Target, bacterial ribose 5-phosphate isomerase B: MKIGIGNDHSALELKAEIIEFLKEKGHEVADYGTNSSESCDYPKYGEMVARAVVAKEVELGILICGTGLGISLAANKVKGIRAAVCSEPFTAKMSRAHNNCNILAFGARVVGAELAKMIVDTWLNTEFEGGRHQRRVDMIMEIEEEKK

Starting minibinder, 67 residues: SRARRERAERVAREYDRVYGRLQRLLARLEALEAAGREDDDEADDLRAAIEVLAYMRRAYEEFQRRQ

Predicted complex (target, then binder):
């Protein structure tokens, strides 16, 4: 699977470990940055990955900042994106199974590397269940369509 | 090394939390089963959460074994 990854300066080391993990599992990874330790504006990278997902340049996206919150908020402003912040694997499972999320986010200051790998592993290996969950996803997207 | 030790200590704390929560959810599921409520939505939610915690427990144990 081709996965886009984006981050701010706080997540350089965790991103590197996640990229290695993804490659070990047989995924292709597109790294959108940042790759500098200098302070940066995380919304830029959230938007880049979000647009890559919508354009089908990557199938799914992963975003990492200090908490995961800010970068996911930025991604969620891009039409078609459902980004979820998950700090443990159960919410990662549900974000896929029930919410059909297309971007996973988490915080480098919140989760350790081993927990982050479990979150990612669970998220990528959970299928959307459809059925009644599709109707609710459609309702979420209708809210987005009402915005100007 | 210091970095390796710090990672192992974090994993040990994370493992303890997972182990404790797994035991509590197993006990809750057992109580629901004893009350004839094994088909409730709560029991289904517990089974899903238990499955994830069991996976996490195995993953942490594997990490610690490789230390």
């Amino acid at each position: 699977m081709k996965i886009g990854i984006g981050n701010d300066h706080s997540a350089l080391e965790l991103k590197a470990e996640i990229i290695e993990f993804l490659k070990e599992k047989g995924h292709e990874v597109a790294d959108y940055g940042t790759n500098s330790s200098e302070s940066c504006d995380y919304p830029k990278y959230g938007e880049m990955v979000a647009r890559a997902v919508v354009a089908k340049e990557v199938e799914l996206g992963i975003l990492i900042c200090g908490t995961g919150l800010g970068i996911s908020l930025a991604a969620n402003k891009v039409k078609g994106i459902r980004a979820a912040v998950c700090s443990e694997p159960f919410t990662a499972k549900m974000s896929r199974a029930h919410n059909n999320c297309n971007i996973l986010a988490f915080g480098a200051r919140v989760v350790g590397a081993e927990l982050a790998k479990m979150i990612v592993d669970t998220w990528l290996n959970t299928e959307f269940e459809g059925g009644r969950h599709q109707r609710r996803v459609d309702m979420i997207m209708e809210i987005e369509e009402e915005k100007k | 090394s210091r970095a390796r030790r710090e990672r192992a200590e974090r994993v040990a704390r994370e493992y303890d939390r997972v182990y404790g929560r797994l035991q509590r959810l197993l006990a809750r599921l057992e109580a629901l089963e004893a009350a004839g409520r094994e088909d409730d939505d709560e029991a289904d939610d517990l089974r899903a959460a238990i499955e994830v915690l069991a996976y996490m427990r195995r993953a942490y144990e594997e990490f610690q074994r490789r230390q």

The site combined nonpolar target residues (P89, F90, M118) with charged neighbours (E17, E114, K117, D121). The binder's second helix lay across the nonpolar residues, while its first helix met the target around G112 and E114. All structures were computed, and every statement about binding came from a prediction rather than a measurement. Substitutions refer to the binder, and each variant was made from the best design so far, called the working design.

The first variant combined R7H and M56L. R7, on the first helix, had formed salt bridges with target E17 and E114, and M56, on the second, had rested against target P89 and M118. The pair was predicted to weaken binding greatly. No reliable complex emerged; lost charge pairing or a poorer fit of branched leucine could have been responsible.

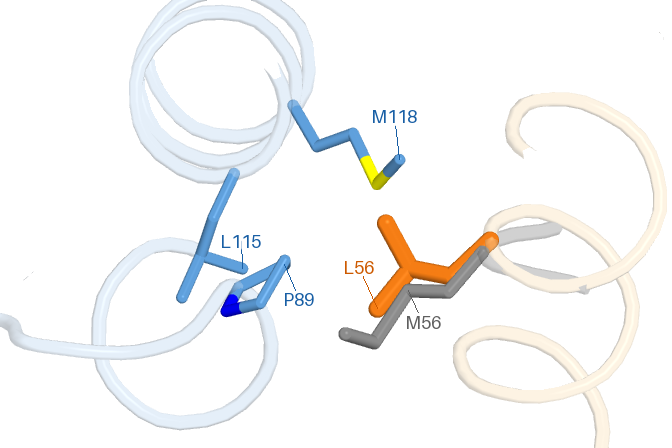
M56L overlaid on the earlier pose beside target P89, L115 and M118, with the old side chain gray, the new one orange and target residues blue. In every panel, a dashed line is a polar contact in that particular model; the text counts only contacts that most of the models share.

Y60A and F63L replaced second-helix aromatics that had touched target M118 and E114, respectively. With these substitutions, the binder was expected to bind far less readily. It could not be placed with confidence, and either smaller side chain might have left too little packing surface.

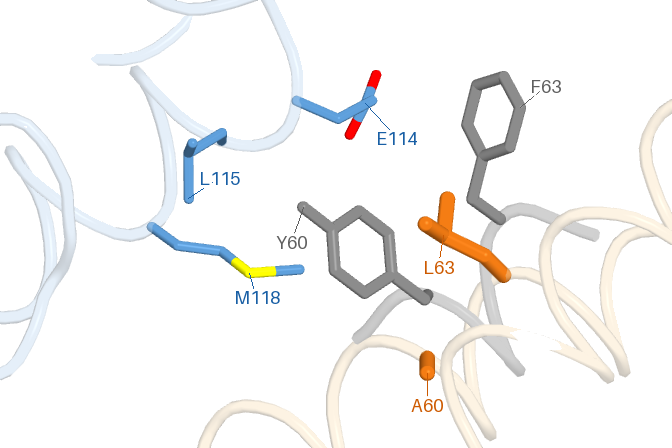
Y60A and F63L beside target E114, L115 and M118.

D40E lengthened a second-helix acid that had no persistent target contact. Judged against the working design, it conferred essentially no change in predicted binding and was not kept. E40 also made no steady contact, consistent with a conservative exchange outside the interface.

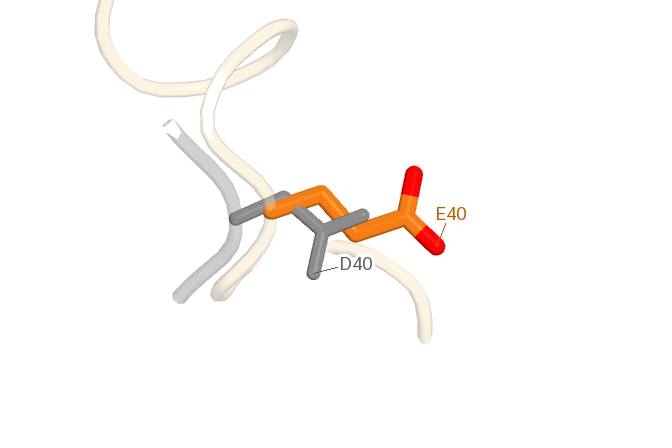
D40E, with no target residue near enough to draw.

A27E altered a first-helix position with no steady contact, while A59T enlarged a second-helix residue lying against target M118. Together they sharply weakened modelled binding. The bound arrangement was uncertain. Crowding of M118 by branched threonine was plausible, though the substitution was not tested alone.

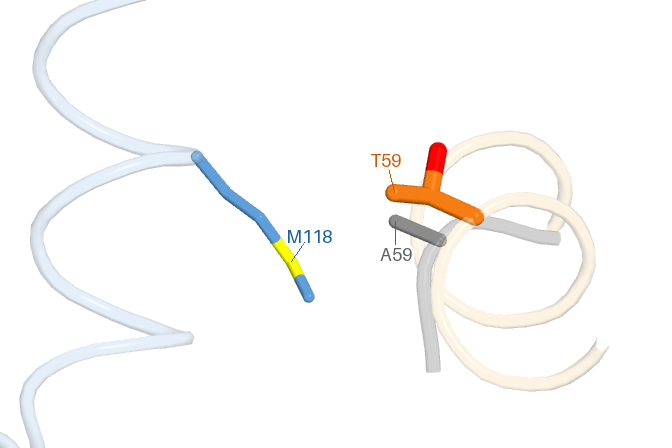
A59T superimposed on the earlier pose beside target M118.

D45Y put an aromatic ring at a second-helix position that had made no lasting contact. So modified, the binder was predicted to bind about as before, and the variant was set aside. Y45 reached target H98, but that contact apparently added little.

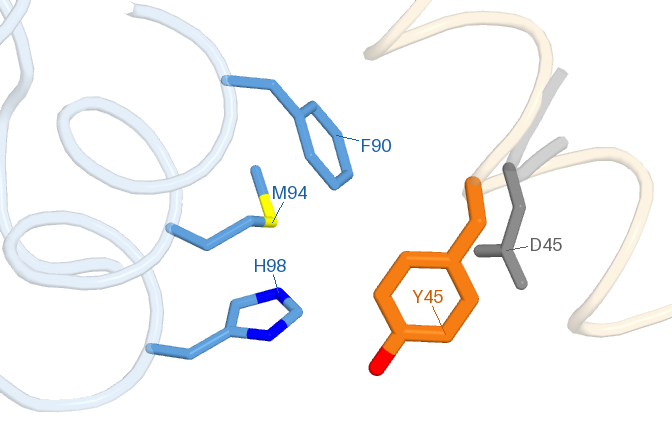
D45Y with target F90, M94 and H98.

E14A shortened a first-helix residue that had grazed target G112 and L115, and A49L enlarged a second-helix residue touching target F90. Relative to the working design, the pair conferred diminished predicted binding. No dependable pose was found. Leucine might have been too bulky beside F90, or the glutamate more useful than its light contacts suggested.

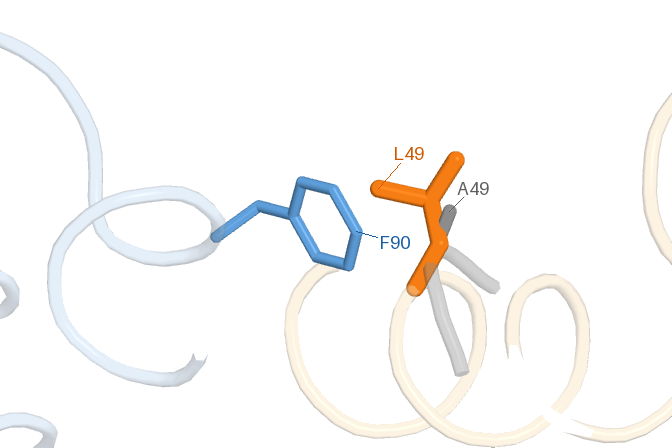
A49L beside target F90.

V52M and A59N changed second-helix residues that had packed against the target, V52 at P89 and F90 and A59 at M118. They greatly weakened computed binding and left the binder's placement unresolved. A longer chain at 52 or a larger, polar group at 59 could have disrupted close nonpolar packing.

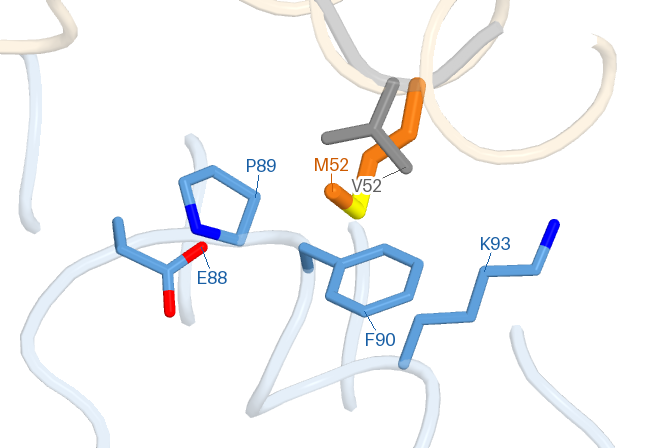
V52M overlaid on the earlier pose among target E88, P89, F90 and K93.

R37E reversed a charge in the loop between the binder's helices, where arginine had made no steady target contact. With it, the binder was predicted to bind far more readily, and this became the working design. E37 made no steady contact either, but the interface shifted. Binder E14 gained a hydrogen bond to the target G112 backbone and packing against L115, and binder V18 met target E88. Binder R10, A49 and Y60 lost their packing against target G112, F90 and M118, respectively. The benefit therefore seemed indirect, perhaps arising from loop conformation or longer-range electrostatics.

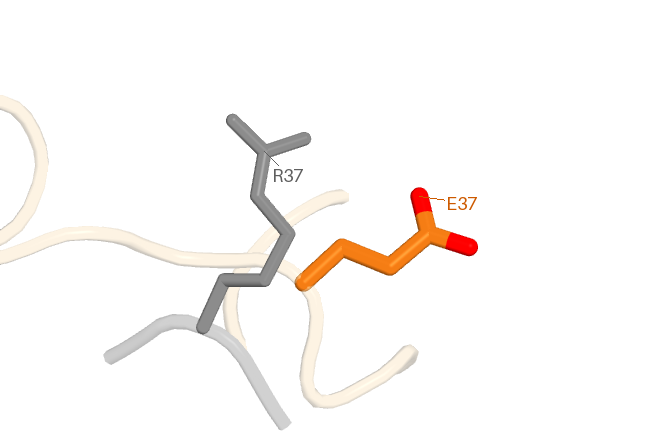
R37E with the earlier binder laid onto the new pose and no target residue within drawing range.

E51K reversed the charge of a second-helix glutamate that had lain against target K93 in a salt bridge. Compared with the working design, it conferred greatly diminished predicted binding. No trustworthy pose remained, probably because attraction to K93 had become repulsion.

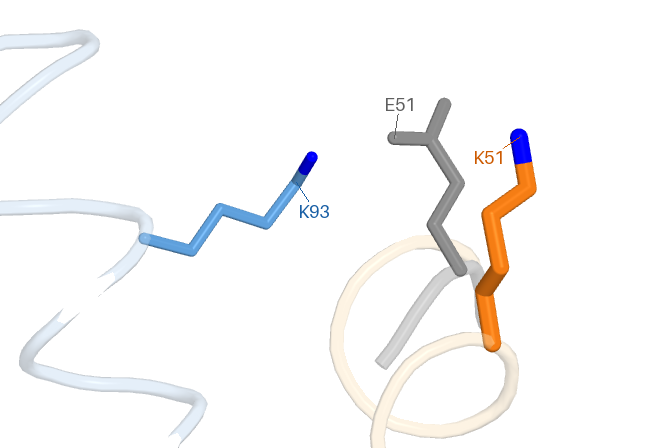
E51K beside target K93.

Y55F and F63L came next, both on the second helix. Y55 had touched target M118 and D121 and hydrogen-bonded to the latter, while F63 had leaned on target E114. The pair severely weakened modelled binding, leaving no credible complex. Removing the tyrosine hydroxyl would eliminate the hydrogen bond, but F63L had also been part of an earlier large loss, so either could have contributed.

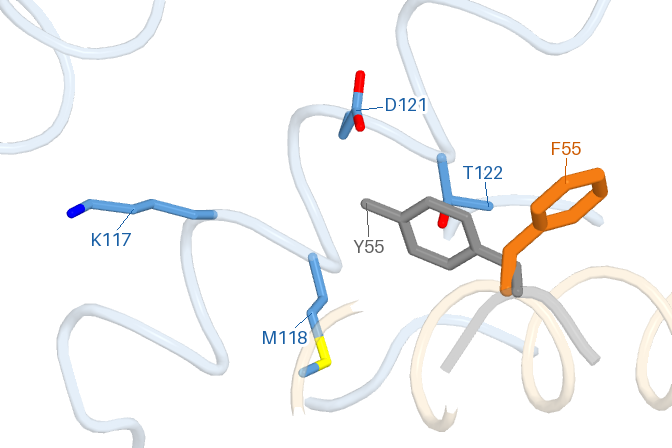
Y55F superimposed on the earlier pose with target K117, M118, D121 and T122.

D41L placed a nonpolar residue early in the second helix, where aspartate had formed salt bridges with target R132 and R136. The resulting binder was expected to bind much less readily. Its position was uncertain, but this single substitution suggested that the arginine pair needed an acidic partner.

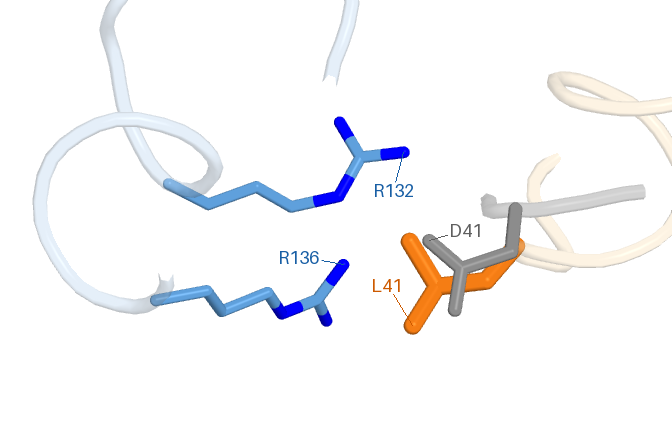
D41L overlaid on the earlier pose beside target R132 and R136.

A27E and D40E were then tried together. A27 still lacked a steady contact, whereas D40 now had a backbone hydrogen bond with target R132. Judged against the working design, the pair conferred improved predicted binding, and both were carried forward. E27 made no steady contact, while E40 packed against R132 and formed a salt bridge with it; binder D44 lost a hydrogen bond to target H133. Glutamate's extra reach might have become useful only once this position lay near R132, although a contribution from E27 could not be excluded. Tolerance of A27E here also pointed toward A59T as the cause of their earlier joint loss.

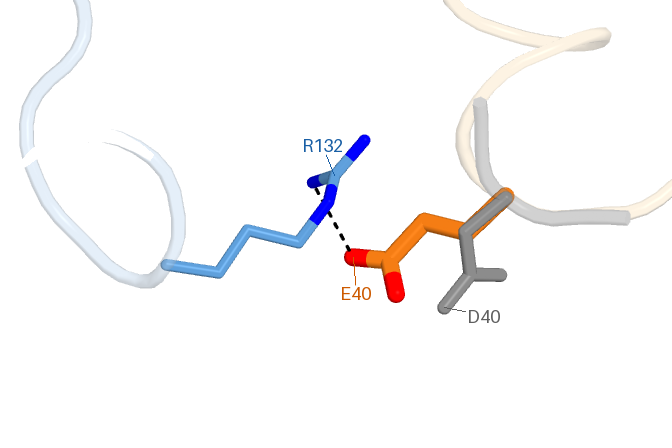
D40E beside target R132.

V11A and E51D shortened a residue on each helix. V11 had touched target E114, and E51 had both packed against and paired with target K93. The substitutions left predicted binding about unchanged and were not retained. A11 still touched E114, and D51 kept the salt bridge without the packing. Binder R10 regained target G112, and binder E40 added a backbone hydrogen bond with target R132. Charge thus appeared to matter more than length at 51.

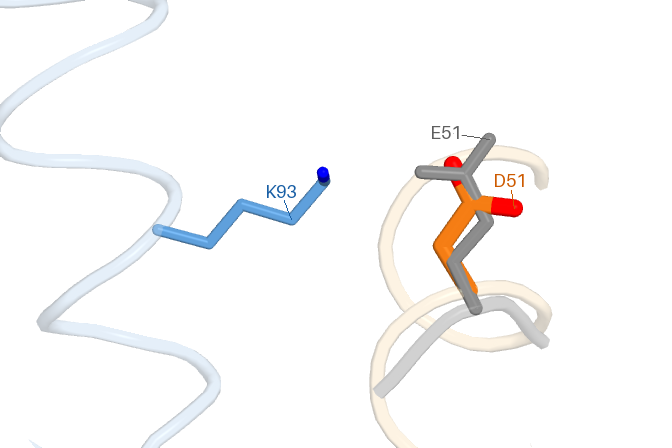
E51D beside target K93.

E40D shortened the acid that had packed and paired with target R132, and Y60L replaced a ring that by now only brushed target M118. Carrying both, the binder was predicted to bind less readily. L60 still brushed M118, D40 had only a backbone hydrogen bond with R132, and binder D44 recovered its bond to target H133. The lost salt bridge was the likelier cause, though Y60L was not isolated.

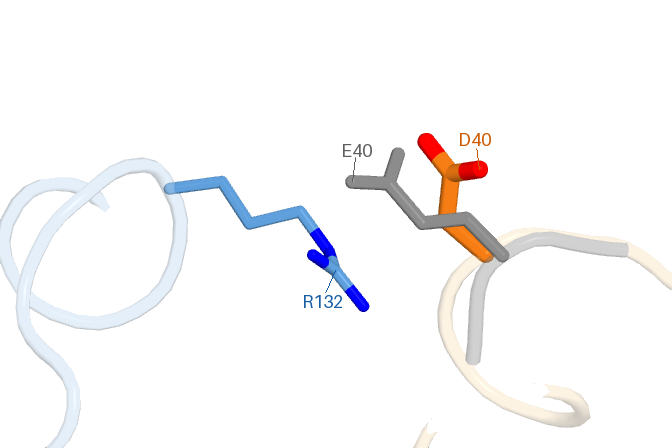
E40D beside target R132.

Y55V and F63V replaced the tyrosine contacting target M118 and D121 and the phenylalanine contacting target E114. Against the working design, they conferred much poorer computed binding, with no well-defined complex. Short, branched valines probably could not cover the same surface and might also have destabilized the helix.

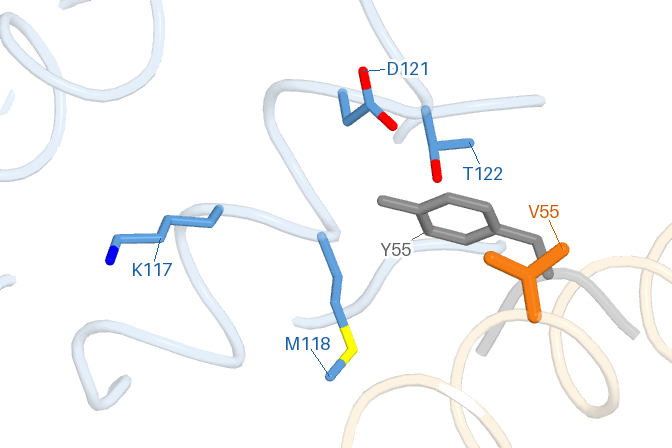
Y55V with target K117, M118, D121 and T122.

E30L changed a first-helix residue without steady contacts, and D45Y replaced an aspartate that now rested against target F90. The pair strengthened predicted binding and was adopted. L30 made no steady contact, whereas Y45 packed against target F90, M94 and H98. Binder D44 gained a hydrogen bond to H98, binder A49 regained F90, and binder V18 lost target E88. Tyrosine had reached only H98 in the starting background, so its broader packing here offered a plausible explanation, but its effect was not separated from that of E30L.

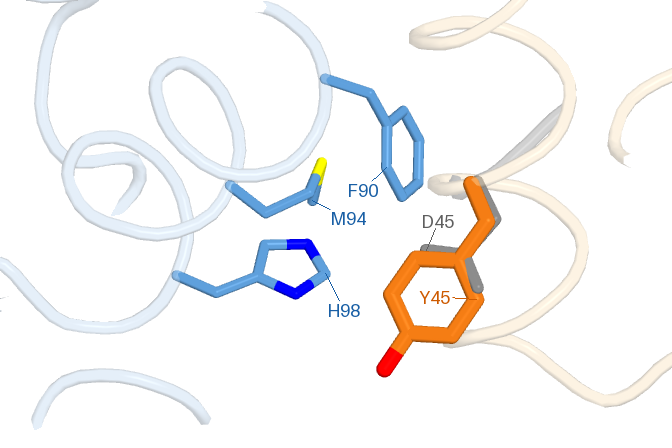
D45Y among target F90, M94 and H98.

The best design overall carried A27E, E30L, R37E, D40E and D45Y, and was predicted to bind far better than the start, with a confidently modelled interface.

Final sequence: SRARRERAERVAREYDRVYGRLQRLLERLLALEAAGEEDEDEADYLRAAIEVLAYMRRAYEEFQRRQ

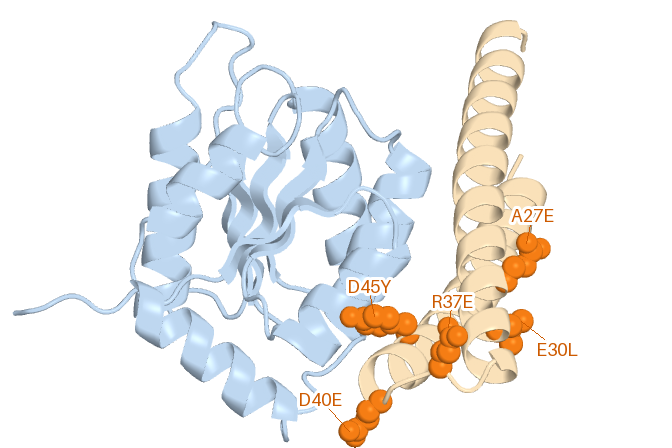
The final complex, with the target pale blue, the binder pale orange and side chains differing from the start as orange spheres.

Taken together, the predictions favored a binder with a closely fitted nonpolar face and complementary charges around it. Acids suited the target's basic residues: E40 and D44 at R132, D41 at R132 and R136, and either glutamate or aspartate at 51 opposite K93. Glutamate was also strongly preferred to arginine at loop position 37, despite lacking a direct contact. Binder Y45, A49, V52, M56 and A59 covered the target surface formed by P89, F90, M94 and M118, while binder Y55 engaged target D121, and binder R7 and F63 engaged target E114. The clearest changes to avoid were a nonpolar residue at 41 and a positive charge at 51. Paired substitutions argued, less decisively, against enlarging 49, 52 or 59, removing the hydroxyl at 55 or the rings at 55, 60 and 63, and replacing R7, E14 or M56.